# Mutating a minibinder against the flagellar protein FlgN

Let's begin with the surface our binder covers on the bacterial flagellar protein FlgN. It is built almost entirely from helices, where leucines, isoleucines, valines and a few aromatic rings lie among charged and polar side chains. Every structure here is computed, and so is every verdict on whether binding rises, falls or holds steady; nothing is measured.

Here is the target: MENFTPGIEDMLDEKLSLYRKLNVLLKEEREFIVNIDVPSLWKSSEKKKEITKKIQKLREKILYHIEDRFGTNDMDIRSFSISYLIRTIPVPKELKIKFAKIKLAIANEKDELAQVAIDNKKYVTQYLMVIDDIMSVAVDNSKQAQYDLSGTLPGTKSTNCLIHAKV

And here is our 78-residue starting binder: MSIRERFLRVFRRNPEAKEEFIDKYKLLRAALKELEEAASDSSDDSDDAAGLVMYFYWIALAIFFWNQFFKLIFSDDD

A model of the two together, with the target as the first chain:
């Protein structure tokens, strides 16, 4: 029974710290994306992978700690979320409030992480769209559709503008 | 000159570079699709960040390819 609740609180605090490190890395990564700094991007990706492995190991440690105190009494606790297990274990209300606060902070970091990732993806998607546009022309070499579409001017060719400029 | 025009000029001058880039582009899109599928298949609970790792590599791979693409046009200008 000793060290059960401090152990879980410490592991949840470590998990929160790891998510905060991920957020810092993703915010720094935006600069690498804008500057097309590939070496820094790869290095940052390896750091994020290591942090994610630590988060996954923390899940196993938390599950082991809970299992050690409550056993496997007809329950496969590995199939449950940590949030569910923390709410259901028989600990004092004050400790449940502490755990809930840390879990809320983790959830907020995960929400921010998702938002920063979406923003970073927008920059990358713009780069991919340029490549996609160029490749669509290169792949369609056998098409004669480069000539013009059926009367809508795409902003090319001036000699056919009379038909297209009727808009 | 626009970036599109620079790429198309390079591809006209060097059909072998064009074919190589088309092959690499197809490989890139396949790899990005696999990463997106792996990320969406992952559970988004508090203890599973594997989907985030796939998303992180999606970003890095796309930027790496973009940089290789830009190097093609700038080396041709040298």
């Amino acid at each position: 029974m000793e060290n059960f609740t401090p152990g879980i609180e410490d592991m949840l605090d470590e998990k929160l710290s790891l998510y905060r490190k991920l957020n810092v890395l993703l915010k720094e990564e935006r600069e690498f994306i804008v500057n097309i700094d590939v070496p820094s991007l790869w290095k940052s990706s390896e750091k994020k992978k290591e942090i994610t492995k630590k988060i996954q190991k923390l899940r196993e440690k938390i599950l082991y700690h809970i299992e050690d105190r409550f056993g496997t009494n007809d329950m496969d606790i590995r199939s449950f979320s940590i949030s569910y297990l923390i709410r259901t274990i028989p600990v004092p209300k004050e400790l449940k409030i502490k755990f809930a606060k840390i879990k809320l902070a983790i959830a907020n970091e995960k929400d921010e992480l998702a938002q920063v990732a979406i923003d970073n993806k927008k920059y990358v998607t713009q780069y991919l769209m340029v490549i996609d546009d160029i490749m669509s022309v290169a792949v369609d070499n056998s098409k004669q559709a480069q000539y013009d579409l059926s009367g809508t001017l795409p902003g090319t060719k001036s000699t056919n503008c009379l038909i297209h400029a009727k808009v | 000159m626009s970036i599109r025009e620079r790429f198309l000029r390079v591809f006209r001058r060097n059909p072998e570079a064009k074919e190589e880039f088309i092959d690499k582009y197809k490989l890139l899109r396949a790899a990005l699709k696999e990463l997106e599928e792996a990320a969406s298949d992952s559970s988004d609970d508090s203890d599973d960040a594997a989907g985030l790792v796939m998303y992180f590599y999606w970003i890095a791979l796309a930027i790496f390819f973009w940089n290789q693409f830009f190097k093609l046009i700038f080396s041709d200008d040298d």

The binder has three helices, with the third supplying most of the interface. Each mutant is made from the best design so far, which I'll call the template, and compared with it.

## Ile22 to Pro

Scoring Ile22 to Pro suggests poorer binding, so we keep the starting template. Ile22, in the binder's second helix, rests against the target's Ala138 and Val139. The mutant cannot be placed reliably, so we have no new contacts to read. Proline lacks the backbone hydrogen that helices rely on, and it probably disturbs this one.

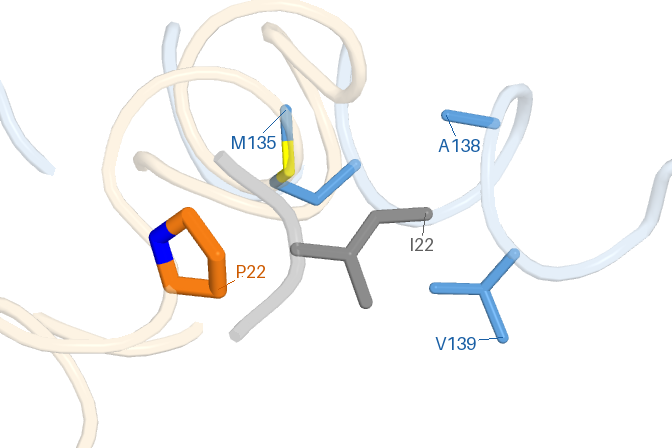
Ile22 to Pro is laid onto the template's pose, with the old side chain gray, the new one orange, and the target's Met135, Ala138 and Val139 blue. Only one of the repeated predictions is pictured each time, with dashes for its possible hydrogen bonds; the text counts only contacts that most of the models share.

## Phe7 to Tyr

Next to the template, the Phe7 to Tyr mutant is predicted to bind about equally well. Either ring on the first helix meets the target's Ile134, and the added hydroxyl finds no evident partner. Nearby, the binder's Arg4 trades Ile134 for the target's Ser136, Val137 and Asp140. The template stays.

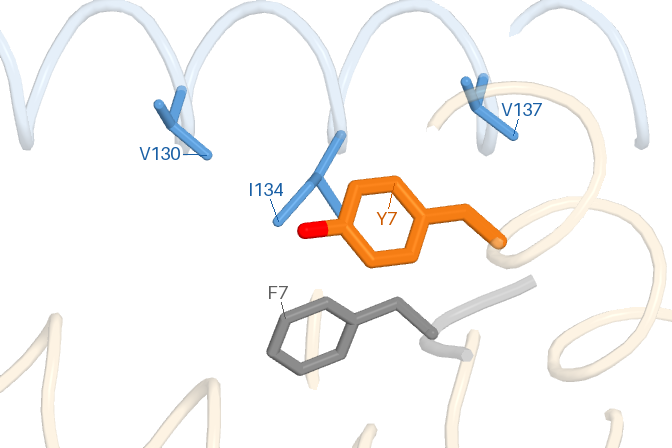
Phe7 to Tyr is shown beside the target's Val130, Ile134 and Val137.

## Ala60 to Val

In terms of predicted binding, the Ala60 to Val mutant is improved. Alanine, on the third helix, touches only the target's Trp42, while valine reaches Leu41 as well. A few contacts shift elsewhere, but the likely explanation is that the extra methyl groups fill spare hydrophobic space. We carry Val60 forward.

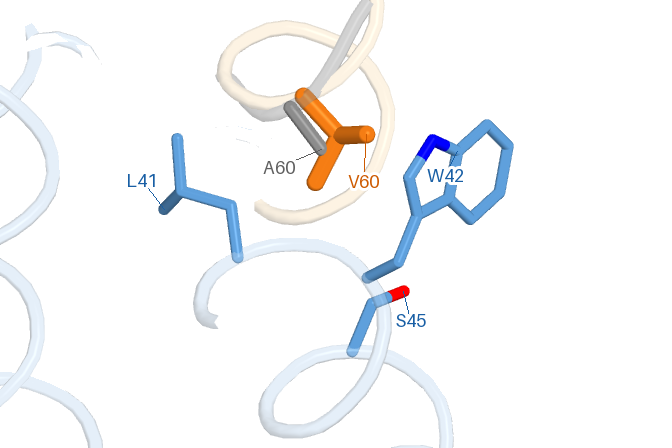
Ala60 to Val appears with the target's Leu41, Trp42 and Ser45.

## Ile59 to Phe

As for Ile59 to Phe, we expect it to bind more loosely. Isoleucine, on the third helix, sits against the target's Ile33 and Val124. The ring gives these up for Ala117, Asn120 and Lys121, which suggests that it fits the hydrophobic spot poorly and settles in more polar surroundings. We keep Ile59.

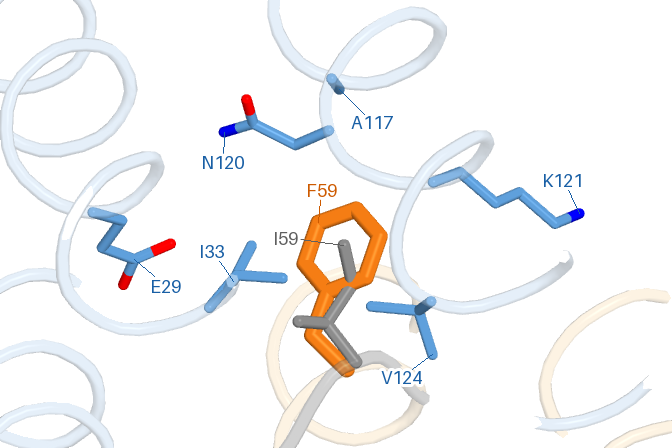
Ile59 to Phe is drawn among the target's Ile33, Ala117, Asn120, Lys121 and Val124.

## Phe56 to Val and Trp66 to Tyr

Checked in silico, Phe56 to Val with Trp66 to Tyr looks like a downgrade, and neither is kept. Both lie on the third helix. Val56 retains phenylalanine's contact with the target's Lys48 and adds Ser45. Tyr66 meets the same target residues as tryptophan: Ile36, Tyr127, Val130 and Ile131. Elsewhere, the binder's Asp47 loses a salt bridge to the target's Arg59. The contacts offer no clear explanation, and we can't blame either mutation alone.

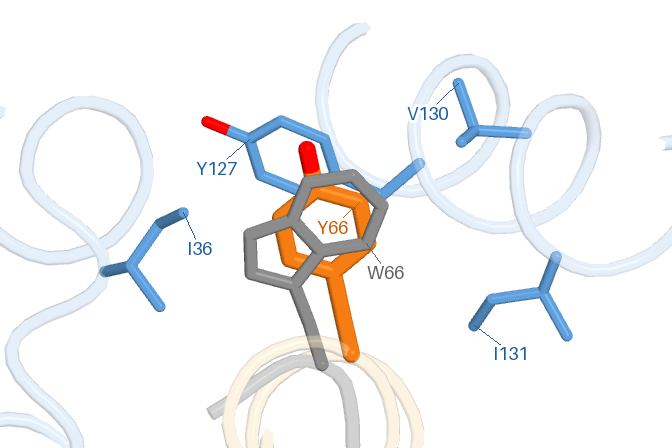
Trp66 to Tyr is shown with the target's Ile36, Tyr127, Val130 and Ile131.

## Val53 to Leu and Ile59 to Trp

What Val53 to Leu and Ile59 to Trp do to predicted binding is weaken it greatly. On the template's third helix, Val53 touches the target's Thr52, and Ile59 its Ile33 and Val124. The mutant has no dependable pose. Both side chains grow, so crowding is plausible, and it would fit what phenylalanine does at position 59. We drop the pair.

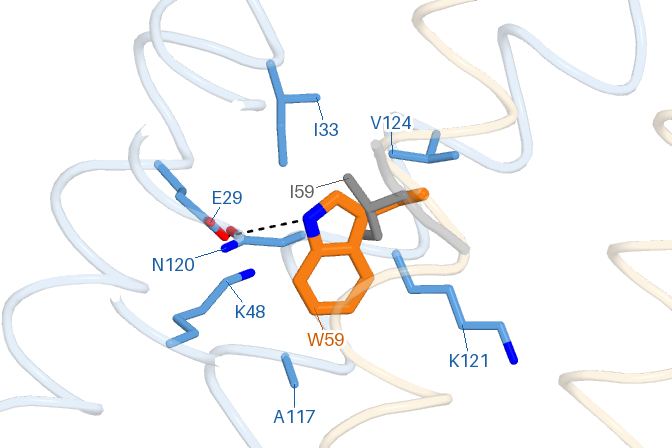
Ile59 to Trp appears among target residues including Glu29, Ile33, Asn120 and Val124.

## Trp58 to Leu and Phe65 to Leu

Scoring Trp58 to Leu with Phe65 to Leu suggests far poorer binding. From the third helix, Trp58 spreads across the target's Lys121, Val124 and Leu128, while Phe65 covers its Ile131. Where the mutant sits is uncertain. Leucine is hydrophobic too, but presumably cannot replace a broad ring at one or both positions. Both aromatics stay.

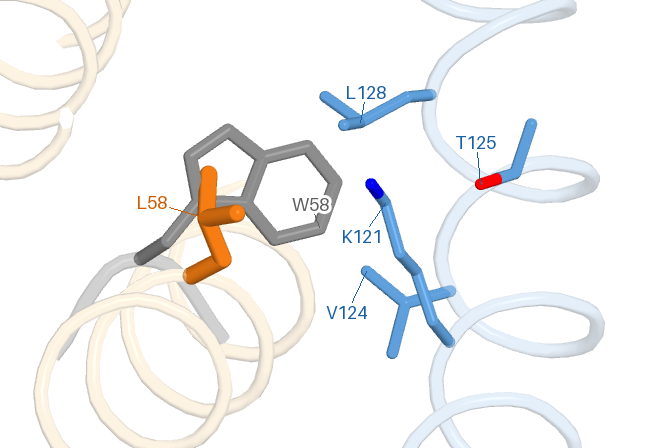
Trp58 to Leu is drawn beside the target's Lys121, Val124, Thr125 and Leu128.

## Arg29 to Trp and Leu32 to Asn

Compared with the template, the mutant combining Arg29 to Trp and Leu32 to Asn is modelled to bind about as well. On the second helix, position 29 swaps a salt bridge with the target's Asp132 for packing against Thr125, Leu128 and Met129. Position 32 goes the other way, leaving the target's Leu128 to hydrogen-bond with Lys121. The gains and losses may cancel, and the template stands.

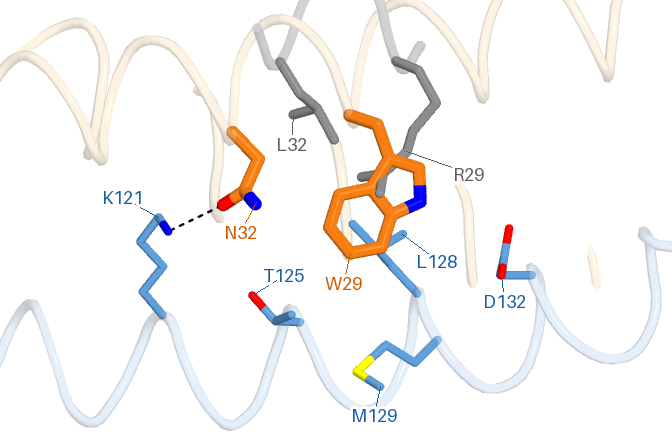
Arg29 to Trp and Leu32 to Asn are shown with the target's Lys121, Thr125, Leu128, Met129 and Asp132.

## Arg29 to Lys

Binding-wise, the Arg29 to Lys mutant is predicted to be essentially unchanged. Lysine keeps both the positive charge and arginine's salt bridge to the target's Asp132, so it appears to do the same job. We stay with arginine.

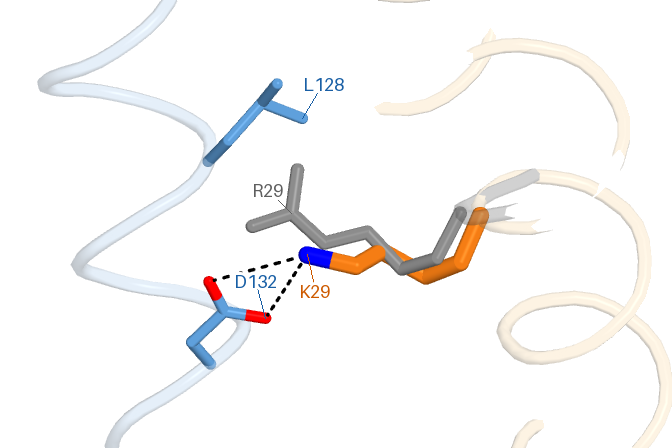
Arg29 to Lys appears beside the target's Leu128 and Asp132.

## Leu28 to Met

Turning to Leu28 to Met, we get tighter computed binding. Leucine, on the second helix, only grazes the target's Leu128, whereas methionine settles against it. There are shifts elsewhere too, but a longer, flexible, unbranched side chain plausibly helps by closing that gap. Met28 joins Val60 in the template.

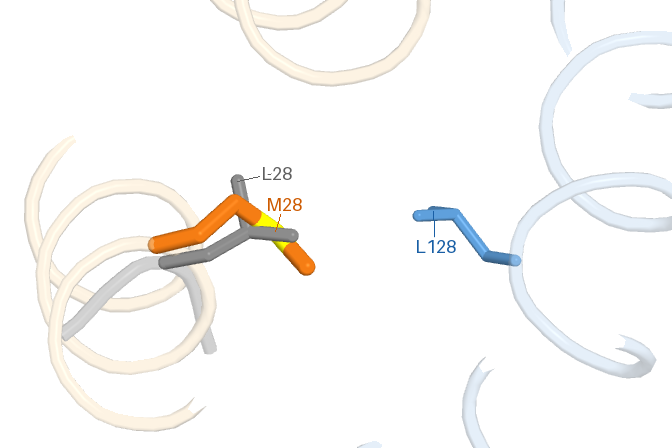
Leu28 to Met is shown next to the target's Leu128.

## Asn67 to Ala

Checked computationally, Asn67 to Ala looks like a wash. Asparagine, late in the third helix, lies against the target's Ile36 and Val38, which alanine hardly reaches. A polar amide probably gains little from those greasy neighbours, leaving little to lose. The template keeps Asn67.

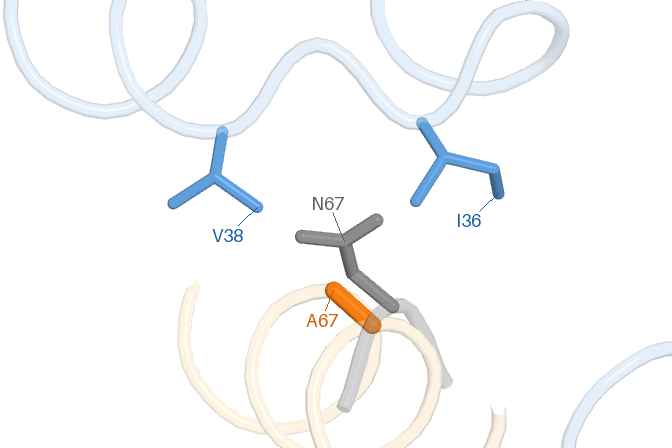
Asn67 to Ala is drawn with the target's Ile36 and Val38.

## Tyr25 to Lys and Val53 to Leu

The predicted effect of Tyr25 to Lys with Val53 to Leu is to weaken binding severely, and we keep neither. Tyr25, on the second helix, lies against the target's Ile131, Asp132 and Met135 and hydrogen-bonds to that aspartate. The binder's Val53 touches the target's Lys49 and Thr52. No trustworthy pose emerges for the mutant. Losing the ring could be costly, but Leu53 has now appeared in two large declines, never alone, so either mutation could be responsible.

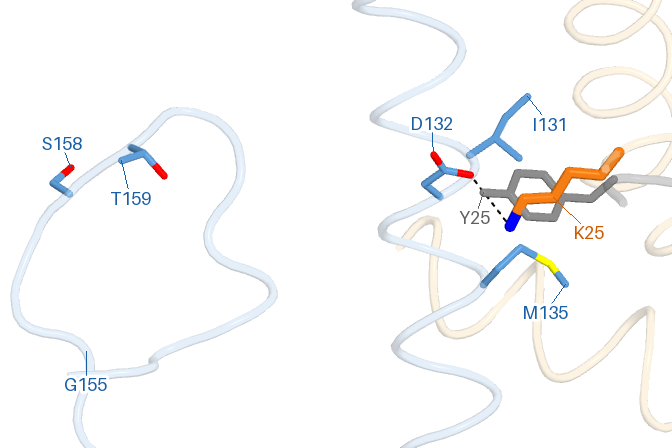
Tyr25 to Lys appears with target residues including Ile131, Asp132 and Met135.

## Ile63 to Val and Trp66 to Ala

Scoring Ile63 to Val with Trp66 to Ala suggests far better binding. On the third helix, Val63 keeps isoleucine's contacts with the target's Ile36, Leu41 and Val124, and exchanges Tyr127 for Ile33. Ala66 gives up nearly all of tryptophan's contact with the target's Ile36, Tyr127, Val130 and Ile131.

Why might smaller side chains help? The binder's Ile59 now reaches the target's Leu41, its Ile3 meets the target's Ile134, and its Glu36 forms a salt bridge with the target's Lys121. Removing bulk may let the whole binder seat better. We can't divide the credit, and both mutations enter the template.

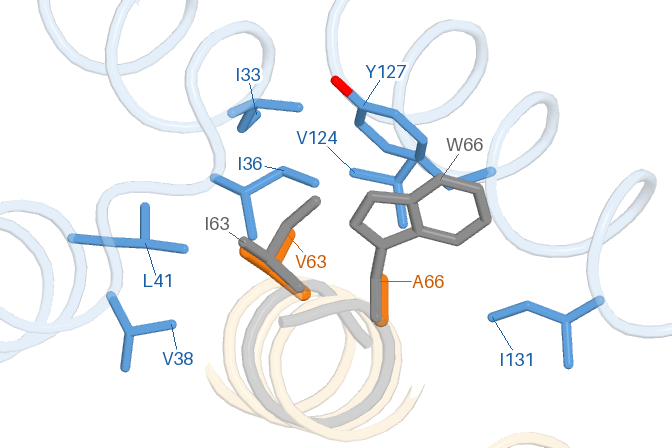
Ile63 to Val and Trp66 to Ala are shown among the target's Ile33, Ile36, Leu41, Val124, Tyr127 and Ile131.

## Val60 to Lys and Phe70 to Leu

Next to this template, the mutant with Val60 to Lys and Phe70 to Leu is expected to bind worse. Both third-helix positions lose packing: position 60 keeps the target's Trp42 but loses Leu41, and position 70 keeps its Ile36 but loses Tyr127. Thinner hydrophobic contact may explain the decline, though neither mutation is isolated. The template stays.

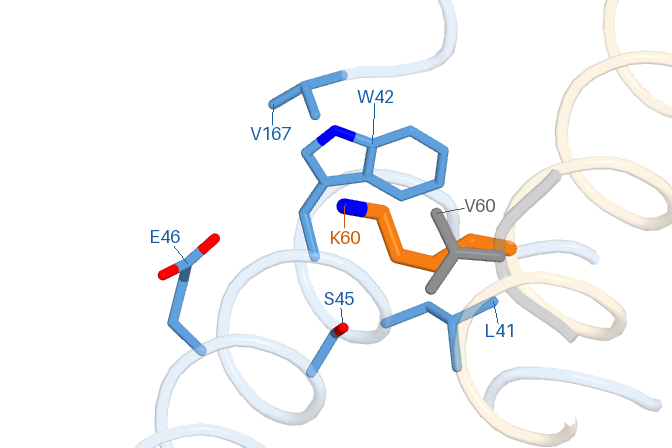
Val60 to Lys is drawn near the target's Leu41, Trp42, Ser45 and Glu46.

## Ala49 to Leu and Val60 to Lys

In modelled binding, the mutant with Ala49 to Leu and Val60 to Lys is about unchanged. Lys60 again loses the target's Leu41, this time touching Trp42 and Ser45. Early in the third helix, position 49 moves from the target's Gln56 to Tyr19, Thr52 and Ile55. Leucine's new packing may offset a cost from lysine, or both may be nearly neutral. Neither goes forward.

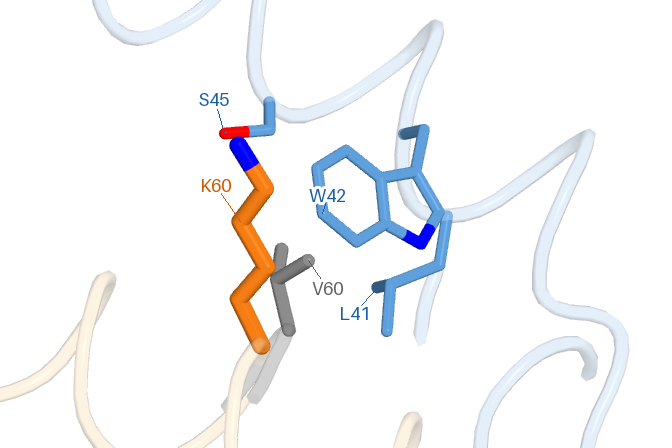
Val60 to Lys appears with the target's Leu41, Trp42 and Ser45.

## Ser46 to Glu

As for Ser46 to Glu, it is predicted to bind much like the template. Serine, in the loop before the third helix, hydrogen-bonds through its backbone to the target's Lys110. Glutamate instead forms a salt bridge with the target's Arg59 and a hydrogen bond to its Ile82 backbone. Such polar contacts compete with water, which may be why the trade brings no gain. We keep serine.

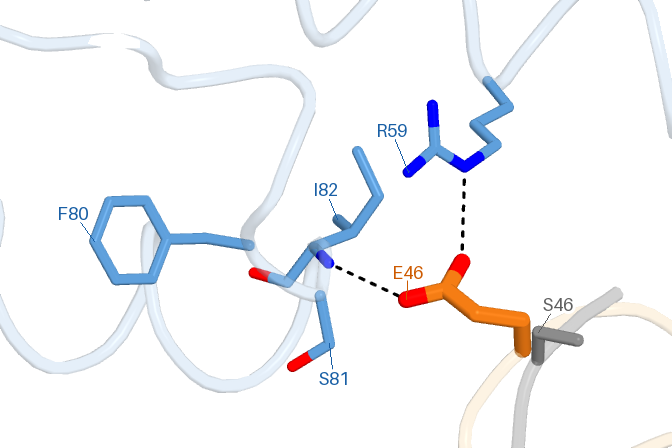
Ser46 to Glu is shown beside the target's Arg59, Phe80, Ser81 and Ile82.

## Leu28 to Met, Ala60 to Val, Ile63 to Val and Trp66 to Ala together

Our best design carries these four mutations. Its interface is modelled with confidence, and it is predicted to bind far better than the starting binder.

Here is its sequence: MSIRERFLRVFRRNPEAKEEFIDKYKLMRAALKELEEAASDSSDDSDDAAGLVMYFYWIVLAVFFANQFFKLIFSDDD

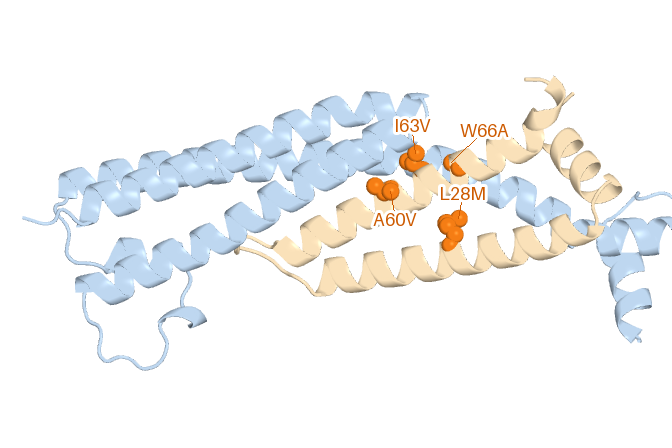
The whole final complex shows the target in pale blue, the binder in pale orange, and the side chains that differ from the start as orange spheres.

So what does FlgN want from a binder? The predictions favor a third helix with modest, branched hydrophobic side chains, Ile59, Val60 and Val63, against the patch formed by the target's Ile33, Ile36, Leu41, Trp42 and Val124. Size matters in both directions: valine beats alanine at binder position 60, while positions 63 and 66 do better trimmed together.

Along the target's stretch from Lys121 to Met135, they favor keeping the binder's aromatic pair Trp58 and Phe65, probably Tyr25 as well, and using Met28 to reach the target's Leu128. Binder positions 7, 29, 46 and 67 tolerate the substitutions we've seen, and rearranging polar contacts brings no clear benefit.

They argue against proline at binder position 22 and a large ring at 59. Leucine at 53 and lysine at 60 also deserve caution, though we see them only alongside other mutations. Above all, the predictions favor intact helices whose hydrophobic side chains are sized to the space the target offers.